Q: An exposed phenylalanine sits on a strand of my target, a bacterial DUF3764 domain-containing protein, and my binder design is a nanobody.

The target sequence: MMRLLINFEISKSYAEWKAVFDEHKGARDAANIKDVFVGVEAANPHKVHLMFEVADMAAIQAFMQSPENAATIEKAGHIVESTVMVPLAD

The starting nanobody: QVQLVESGGGLVQAGGSLRLSCAASGYTGSIILMGWFRQAPGKEREGVAAMFIGDGSTLYADSVKGRFTISRDKGKNTVYLQMDSLKPEDTATYYCAALVRGRGGGAYFHWGQGTQVTVSS

Here is the predicted structure of the unmutated complex.
């Protein structure tokens, strides 16, 4: 199992982004992606930090390439080019 | 207001060691996680090591695993990063970060000001 620390900018408010993110928890559950934490920078509420637990990089890549996830990212206001991912492990 | 104060950076030769510390204060809710990020000039800030404060579990980036160790003072919200076998590519500004539960249940990230680590060959 690996943990992915992910941060990115959003074009919508954190509340708006979070509502869409929470709405799609079922898709993450079906893909065996666990939400470890979700938060936003106190000084910049358009910068999100979250952590997923996933089986490996292939699992997260398959989820991220799905058409459903692409639609979700657009709806939530995730600015894709701002995304930074760092794998972390025990 | 939440404050994170780093110390312990400096100049060291490759193969040497440094120990960073970060003290957290001014929080009103619980601290969920404390950790270290680093940023080299012209690069994105990247996560290095983290500790979940509730259960003490730790995480490391592959590039530092086995060389860096995150630890904490018992009963305090101070974390340390022991950096051994340092390499020139570890040269960066190191930032302490904390994820803090705020009023209303939201989780908020806070940064320290950073401390410079320079590893010479």
């Amino acid at each position: 199992m690996m943990r992915l620390l992910i941060n990115f900018e959003i074009s919508k408010s954190y509340a708006e982004w979070k509502a869409v993110f929470d709405e799609h928890k079922g898709a993450r559950d079906a893909a065996n992606i666990k939400d470890v934490f979700v938060g936003v920078e106190a000084a910049n509420p358009h910068k999100v930090h979250l952590m997923f637990e996933v089986a490996d990089m292939a699992a997260i890549q398959a989820f991220m390439q799905s058409p459903e996830n692409a639609a979700t990212i657009e709806k939530a206001g995730h600015i894709v080019e701002s995304t930074v991912m760092v794998p972390l492990a025990d | 207001q939440v404050q994170l104060v780093e110390s312990g950076g400096g100049l060291v030769q490759a193969g040497g060691s440094l120990r960073l510390s970060c003290a957290a204060s001014g929080y009103t809710g619980s601290i969920i996680l404390m950790g270290w990020f680093r940023q080299a000039p012209g690069k994105e800030r990247e996560g290095v090591a983290a500790m979940f404060i509730g259960d003490g579990s730790t995480l490391y980036a592959d590039s530092v695993k086995g060389r860096f160790t995150i630890s904490r003072d018992k009963g305090k919200n101070t974390v340390y990063l022991q950096m051994d076998s340092l390499k020139p590519e570890d040269t960066a500004t190191y930032y302490c970060a904390a994820l803090v539960r705020g009023r209303g249940g939201g989780a908020y990230f806070h940064w320290g000001q950073g401390t410079q680590v320079t590893v010479s060959s």

How do they meet?

A: Every structure and outcome here is computed, not measured. Numbering runs sequentially along each chain, without an antibody scheme.

That phenylalanine, target Phe37, touches binder Leu33 in CDR1, Phe52 in CDR2, and Leu99 and Phe109 in CDR3. The CDR3 backbone hydrogen-bonds to target Val40 and Ala42, while the nanobody's framework reaches the target's C-terminal end.

Q: The first round is T58P+Y108D. Binder Thr58 in CDR2 grazes target Ala89 and Asp90, and binder Tyr108 in CDR3 rests on target Val40 and Ala42. Is that a stronger binder, a weaker binder, or no change?

A: A much weaker binder, by prediction, so the starting design remains the parent, the best so far. The variant cannot be placed reliably on the target. Aspartate may put charge against nonpolar residues, and proline may distort the backbone, but their effects cannot be separated.

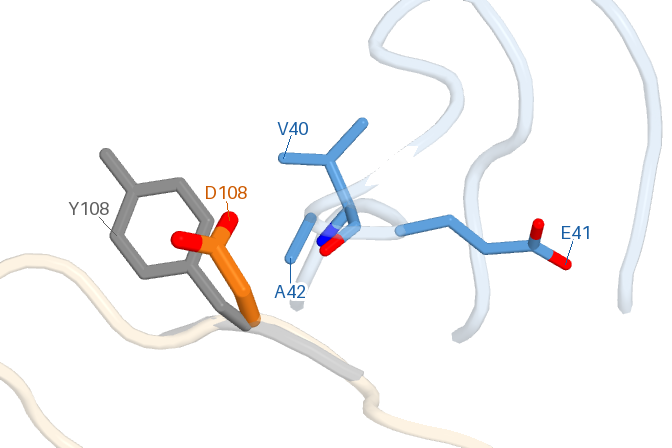
Y108D is overlaid on the parent's pose by target Val40, Glu41 and Ala42, with the old side chain gray, the new one orange and target residues blue. The close-ups each come from a single predicted structure, whose polar contacts are dashed; the discussion ignores those that don't recur across predictions.

Q: Binder Gly106 in CDR3 has no lasting target contact. Does G106T leave binding intact?

A: Yes, and it improves predicted binding, so Thr106 joins the parent. It lightly brushes target Tyr14 and Val40. That extra surface may help, as may a loop less flexible than it is with glycine.

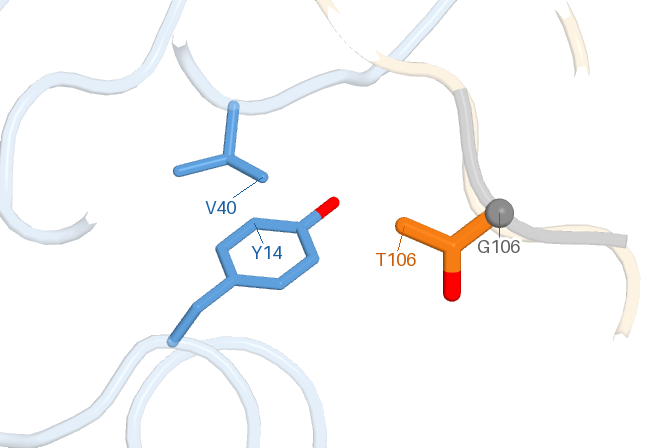
G106T is shown with target Tyr14 and Val40.

Q: Binder Phe109 lies against target Glu41 and His49, and its backbone bonds to target Val40 and Ala42. What's the verdict on F109S?

A: Unfavorable: far weaker predicted binding. No dependable arrangement of the complex emerges. Serine could make the same backbone bonds, so the loss probably lies in the ring, which covers target surface and may hold the loop in place.

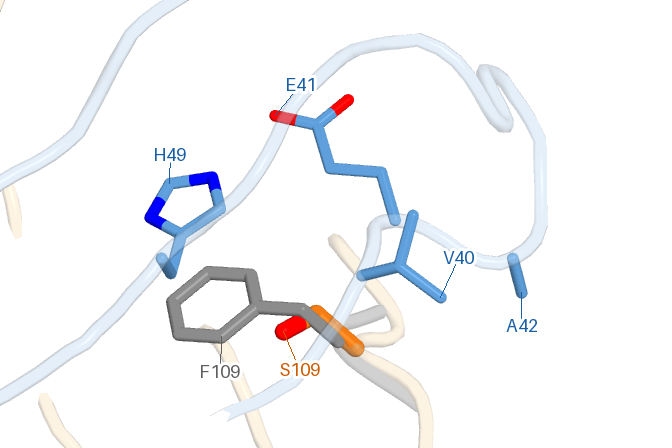
F109S is overlaid on the parent's pose by target Val40, Glu41, Ala42 and His49.

Q: Binder Ser30 in CDR1 makes no regular contact with the target. Is my colleague right that S30D binds more poorly than the parent?

A: No, predicted binding is comparable, and the parent keeps serine. Aspartate does not engage the target either, so its charge presumably faces water.

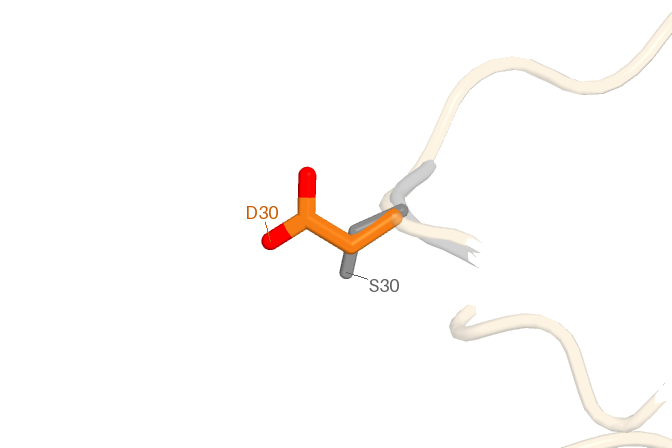
S30D is shown with no target residue near enough to draw.

Q: Binder His110 in CDR3 leans on target Ala42. With H110M, is binding tightened or loosened?

A: Loosened, by the look of the prediction, so histidine stays. Methionine only skims target Ala42, and a contact gained between binder Phe109 and target Phe37 does not compensate. The flat histidine ring may sit here better than a flexible chain.

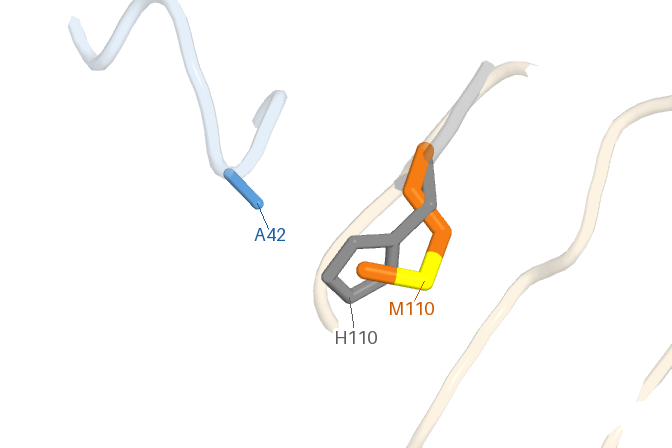
H110M is shown with target Ala42.

Q: Binder Leu59 in CDR2 nestles among target Arg3, Met51, Leu88, Ala89 and Asp90, and binder Ala107 in CDR3 shares a backbone hydrogen bond with target Val40. I need a binder at least as good as the parent. Does L59T+A107P clear that bar?

A: No, it is predicted to fall far short. Thr59 hydrogen-bonds to the backbone of target Ala89 but packs only against target Leu88, while Pro107 keeps the bond to target Val40. Lost packing at 59 is a plausible cause, although proline could also strain CDR3.

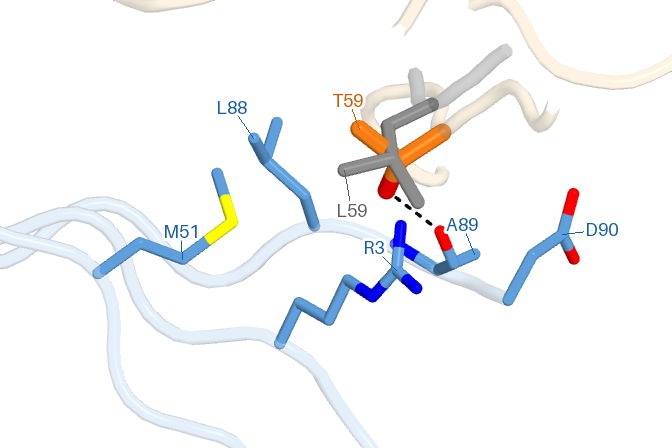
L59T is shown with target Arg3, Met51, Leu88, Ala89 and Asp90.

Q: Y108H replaces the binder tyrosine lying over target Val40 and Ala42. Which bin does it go in: stronger, weaker or unchanged?

A: Weaker, by a wide predicted margin. The variant finds no convincing position on the target. Histidine is aromatic too, but its smaller, more polar ring probably suits this nonpolar patch poorly.

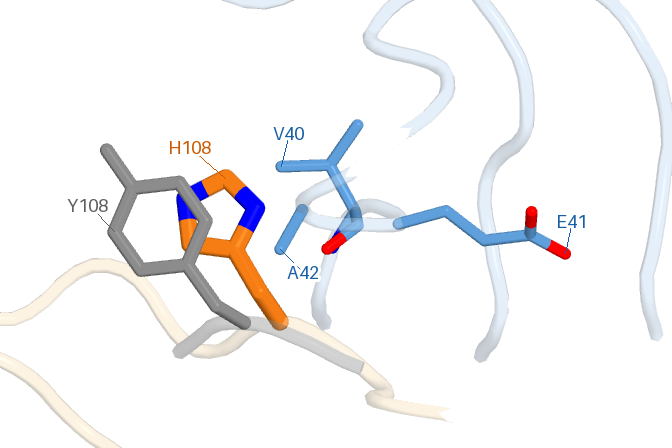
Y108H is overlaid on the parent's pose by target Val40, Glu41 and Ala42.

Q: Neither binder Ser30 nor Asp55, in CDR2, consistently touches the target. Does binding survive S30D+D55E?

A: Yes, it is essentially untouched in the prediction, and neither change is kept. Both new residues stay off the interface. Framework Glu44 of the binder loses its contact with target Val84, apparently at little cost.

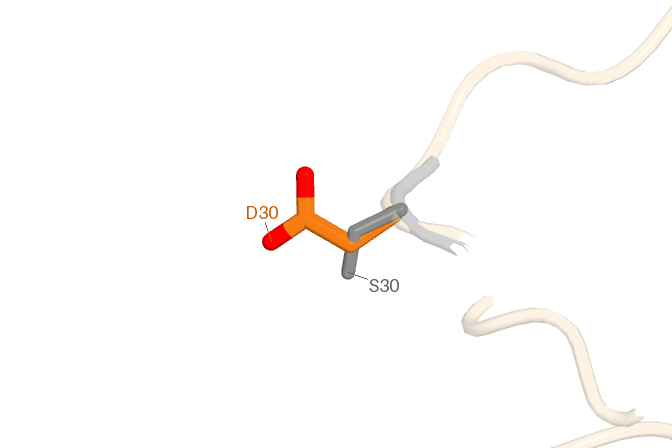
S30D is shown with no target residue in drawing range.

Q: Binder Gly54 in CDR2 also lacks a stable target contact. What's the verdict on G54A?

A: Indifferent: no real change in computed binding, so the parent stands. Alanine gains no contact, and the loop seems to have room for its methyl group.

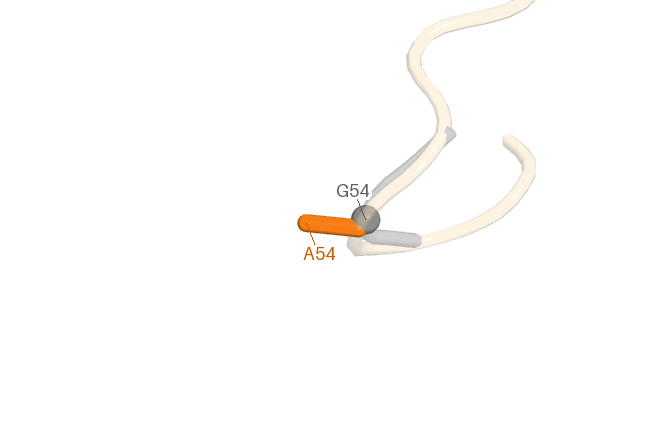
G54A is shown with no target residue close enough to include.

Q: Binder Leu33 presses on target Phe37. My colleague expects L33I to bind more poorly than the parent. Is that true?

A: No, modelled binding is comparable, though leucine stays. Isoleucine still meets target Phe37, while binder Phe52 loses its contact with that ring. A hydrophobic side chain of the same size appears to be enough.

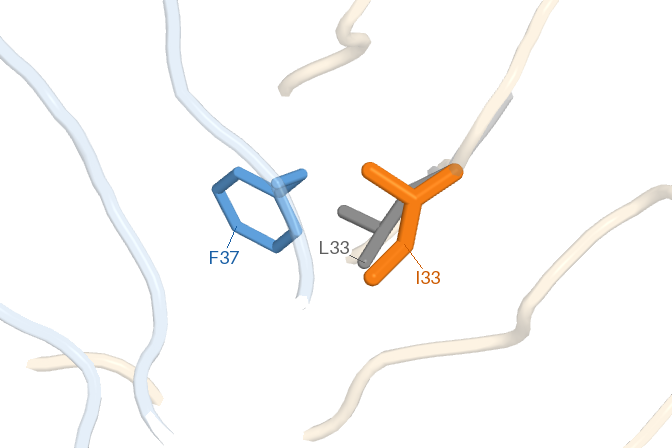
L33I is shown with target Phe37.

Q: Binder Ala107 holds target Val40 backbone to backbone. Does A107M tighten or loosen binding?

A: Seemingly neither, going by the prediction, and it is not carried forward. Methionine keeps the hydrogen bond and adds packing against target Val38. The cost of ordering a flexible side chain may cancel that gain.

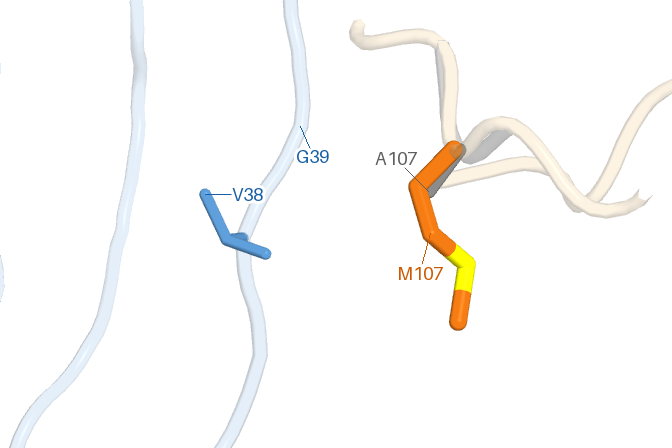
A107M is shown with target Val38 and Gly39.

Q: L33P+L59W replaces two binder leucines, one on target Phe37 and the other among target Arg3, Met51 and Leu88 to Asp90. Is it at least as good as the parent?

A: No, predicted binding falls far below that bar, with no trustworthy model of the complex. Proline may disturb the backbone at the end of CDR1, and tryptophan may be too bulky for its site. Either or both could be responsible.

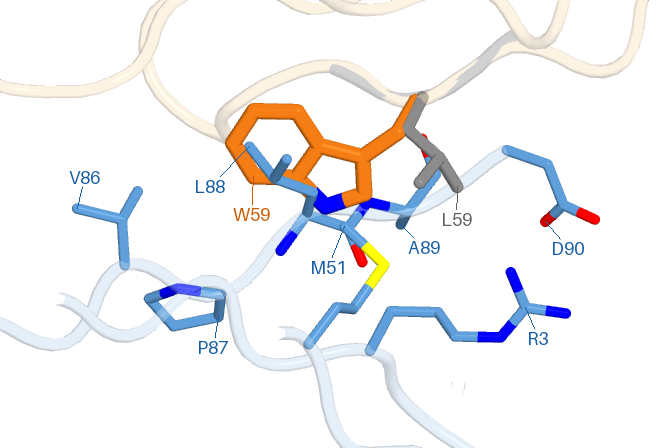
L59W is overlaid on the parent's pose by target Arg3, Met51, Val86, Pro87, Leu88, Ala89 and Asp90.

Q: This round, L33G changes only the binder leucine on target Phe37. Stronger binder, weaker binder, or no change?

A: A far weaker binder is predicted, and its placement is uncertain. Since isoleucine is tolerated here, the likely problem is losing the hydrophobic side chain against the target's ring, perhaps along with a looser backbone.

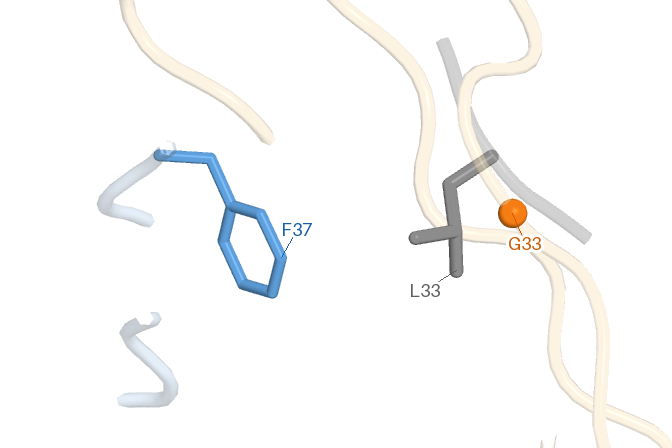
L33G is shown with target Phe37.

Q: Binder Phe52 sits against target Val36, Phe37 and Met51. Does F52W leave binding intact?

A: No, it severely impairs predicted binding. The nanobody has no well-defined position on the target. This hydrophobic patch may fit a single ring closely and leave no room for tryptophan's larger indole.

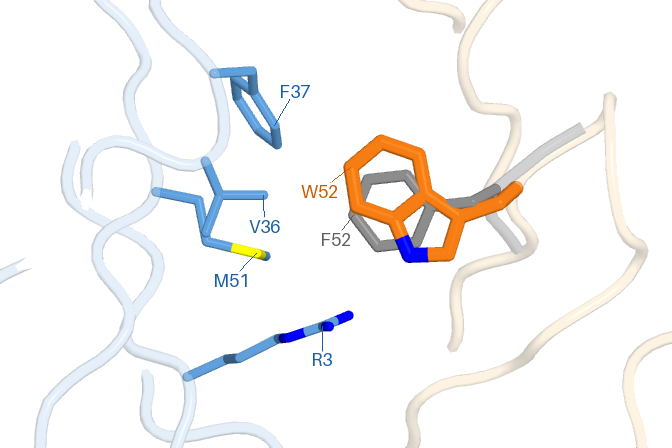
F52W is shown with target Arg3, Val36, Phe37 and Met51.

Q: Binder Tyr108 covers target Val40 and Ala42, while binder Phe109 bonds to their backbone and touches target Glu41 and His49. What's the verdict on Y108M+F109Q?

A: Unfavorable: much weaker expected binding, with no reliable complex to inspect. Removing both rings probably strips CDR3 of important packing. That fits the earlier single changes, though this round cannot divide the blame.

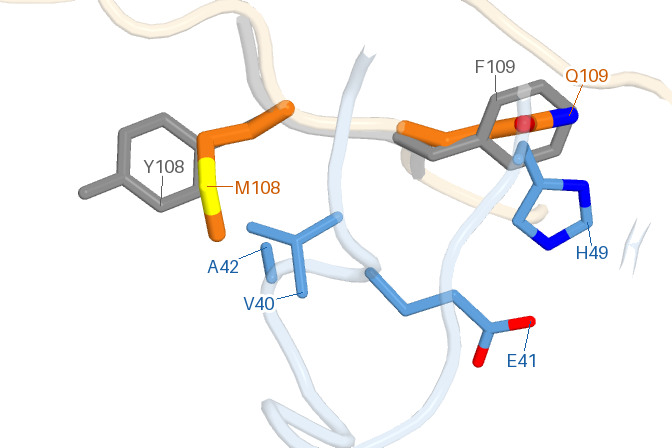
Y108M+F109Q is overlaid on the parent's pose by target Val40, Glu41, Ala42 and His49.

Q: Binder Ser30 is off the interface, and binder Ala107 has its backbone bond to target Val40. My colleague thinks S30D+A107L binds more poorly than the parent. Does it?

A: No, it is predicted to bind more strongly, and both changes join Thr106 in the parent. Asp30 still has no lasting contact, and Leu107 keeps the backbone bond. S30D alone is neutral, which points to leucine, alone or in combination. It may steady the loop in a way methionine does not, but the contacts do not explain the gain.

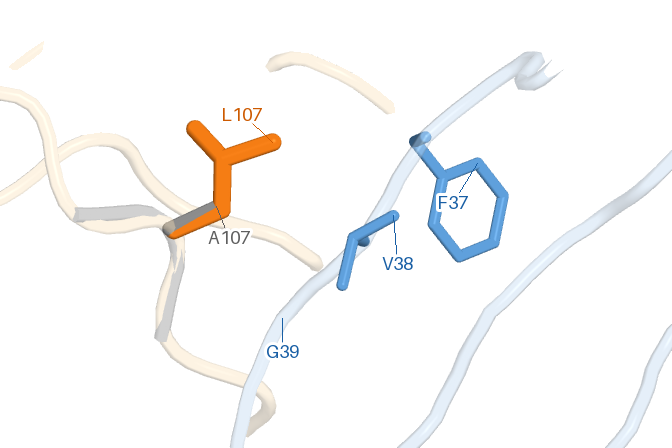
A107L is shown with target Phe37, Val38 and Gly39.

Q: In this parent, binder Tyr108 still rests on target Val40 and Ala42. With Y108F, is binding tightened or loosened?

A: Seemingly neither, as modelled, so tyrosine stays. Phenylalanine covers the same target residues, suggesting that the ring does the work and the hydroxyl is dispensable.

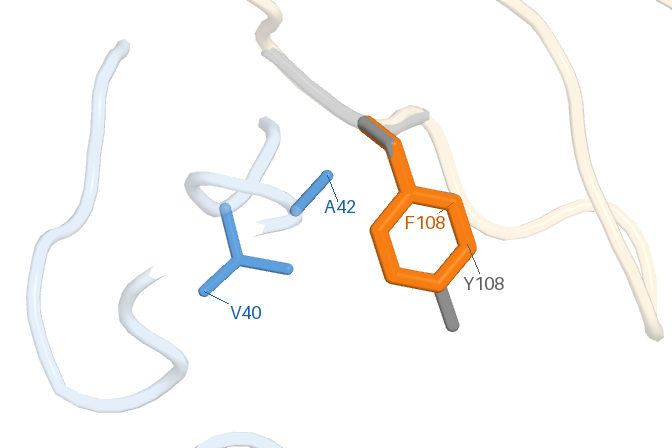
Y108F is shown with target Val40 and Ala42.

Q: Binder Leu59 contacts target Arg3, Met51 and Leu88 to Asp90. Binder Phe109 meets target Glu41 and His49 and bonds to target Val40 and Ala42. Does L59I+F109Y at least match the parent?

A: No, it falls far short in the prediction, and no credible bound position appears. Both changes look conservative, but isoleucine branches nearer the backbone and tyrosine adds a hydroxyl. Either might upset a close fit, and neither is tested alone.

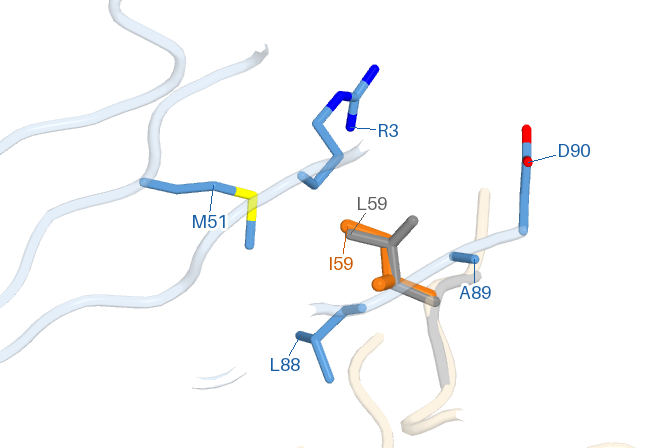
L59I is overlaid on the parent's pose by target Arg3, Met51, Leu88, Ala89 and Asp90.

Q: Which design comes out best overall?

A: The one carrying S30D+G106T+A107L. Its predicted binding is far better than the starting design's, and its interface is modelled with confidence, with binder Thr106 now settled against target Tyr14.

Its sequence: QVQLVESGGGLVQAGGSLRLSCAASGYTGDIILMGWFRQAPGKEREGVAAMFIGDGSTLYADSVKGRFTISRDKGKNTVYLQMDSLKPEDTATYYCAALVRGRGGTLYFHWGQGTQVTVSS

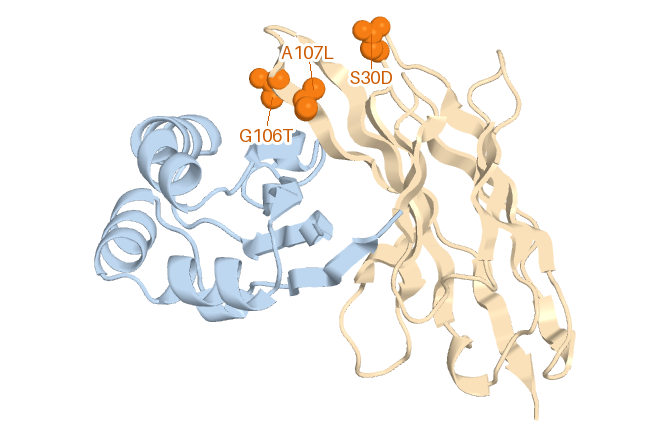
The whole final complex is shown with the target pale blue, the binder pale orange and the side chains that differ from the start as orange spheres.

Q: What does this target want from a binder?

A: The predictions favor closely sized hydrophobic side chains against its strands, together with backbone hydrogen bonds. Binder position 33 takes leucine or isoleucine against target Phe37. Binder Phe52 suits target Val36, Phe37 and Met51. Leucine is favored at binder 59, although its replacements all come paired with other changes.

In CDR3, they favor backbone bonds from 107 and 109 to the target's Val40 to Ala42 stretch, with threonine at 106, probably leucine at 107, tyrosine or phenylalanine at 108, phenylalanine at 109 and histidine at 110. Binder Leu99 and framework Phe37, Glu44, Tyr60, Lys65 and Trp111 also contact the target, but no round varies them. Binder positions 30, 54 and 55 tolerate the changes tried.

The predictions argue against glycine at binder 33, tryptophan at 52, histidine at 108, serine at 109 and methionine at 110. They favor preserving the size, shape and nonpolar character of the central side chains, and seeking gains at small CDR3 residues beside them.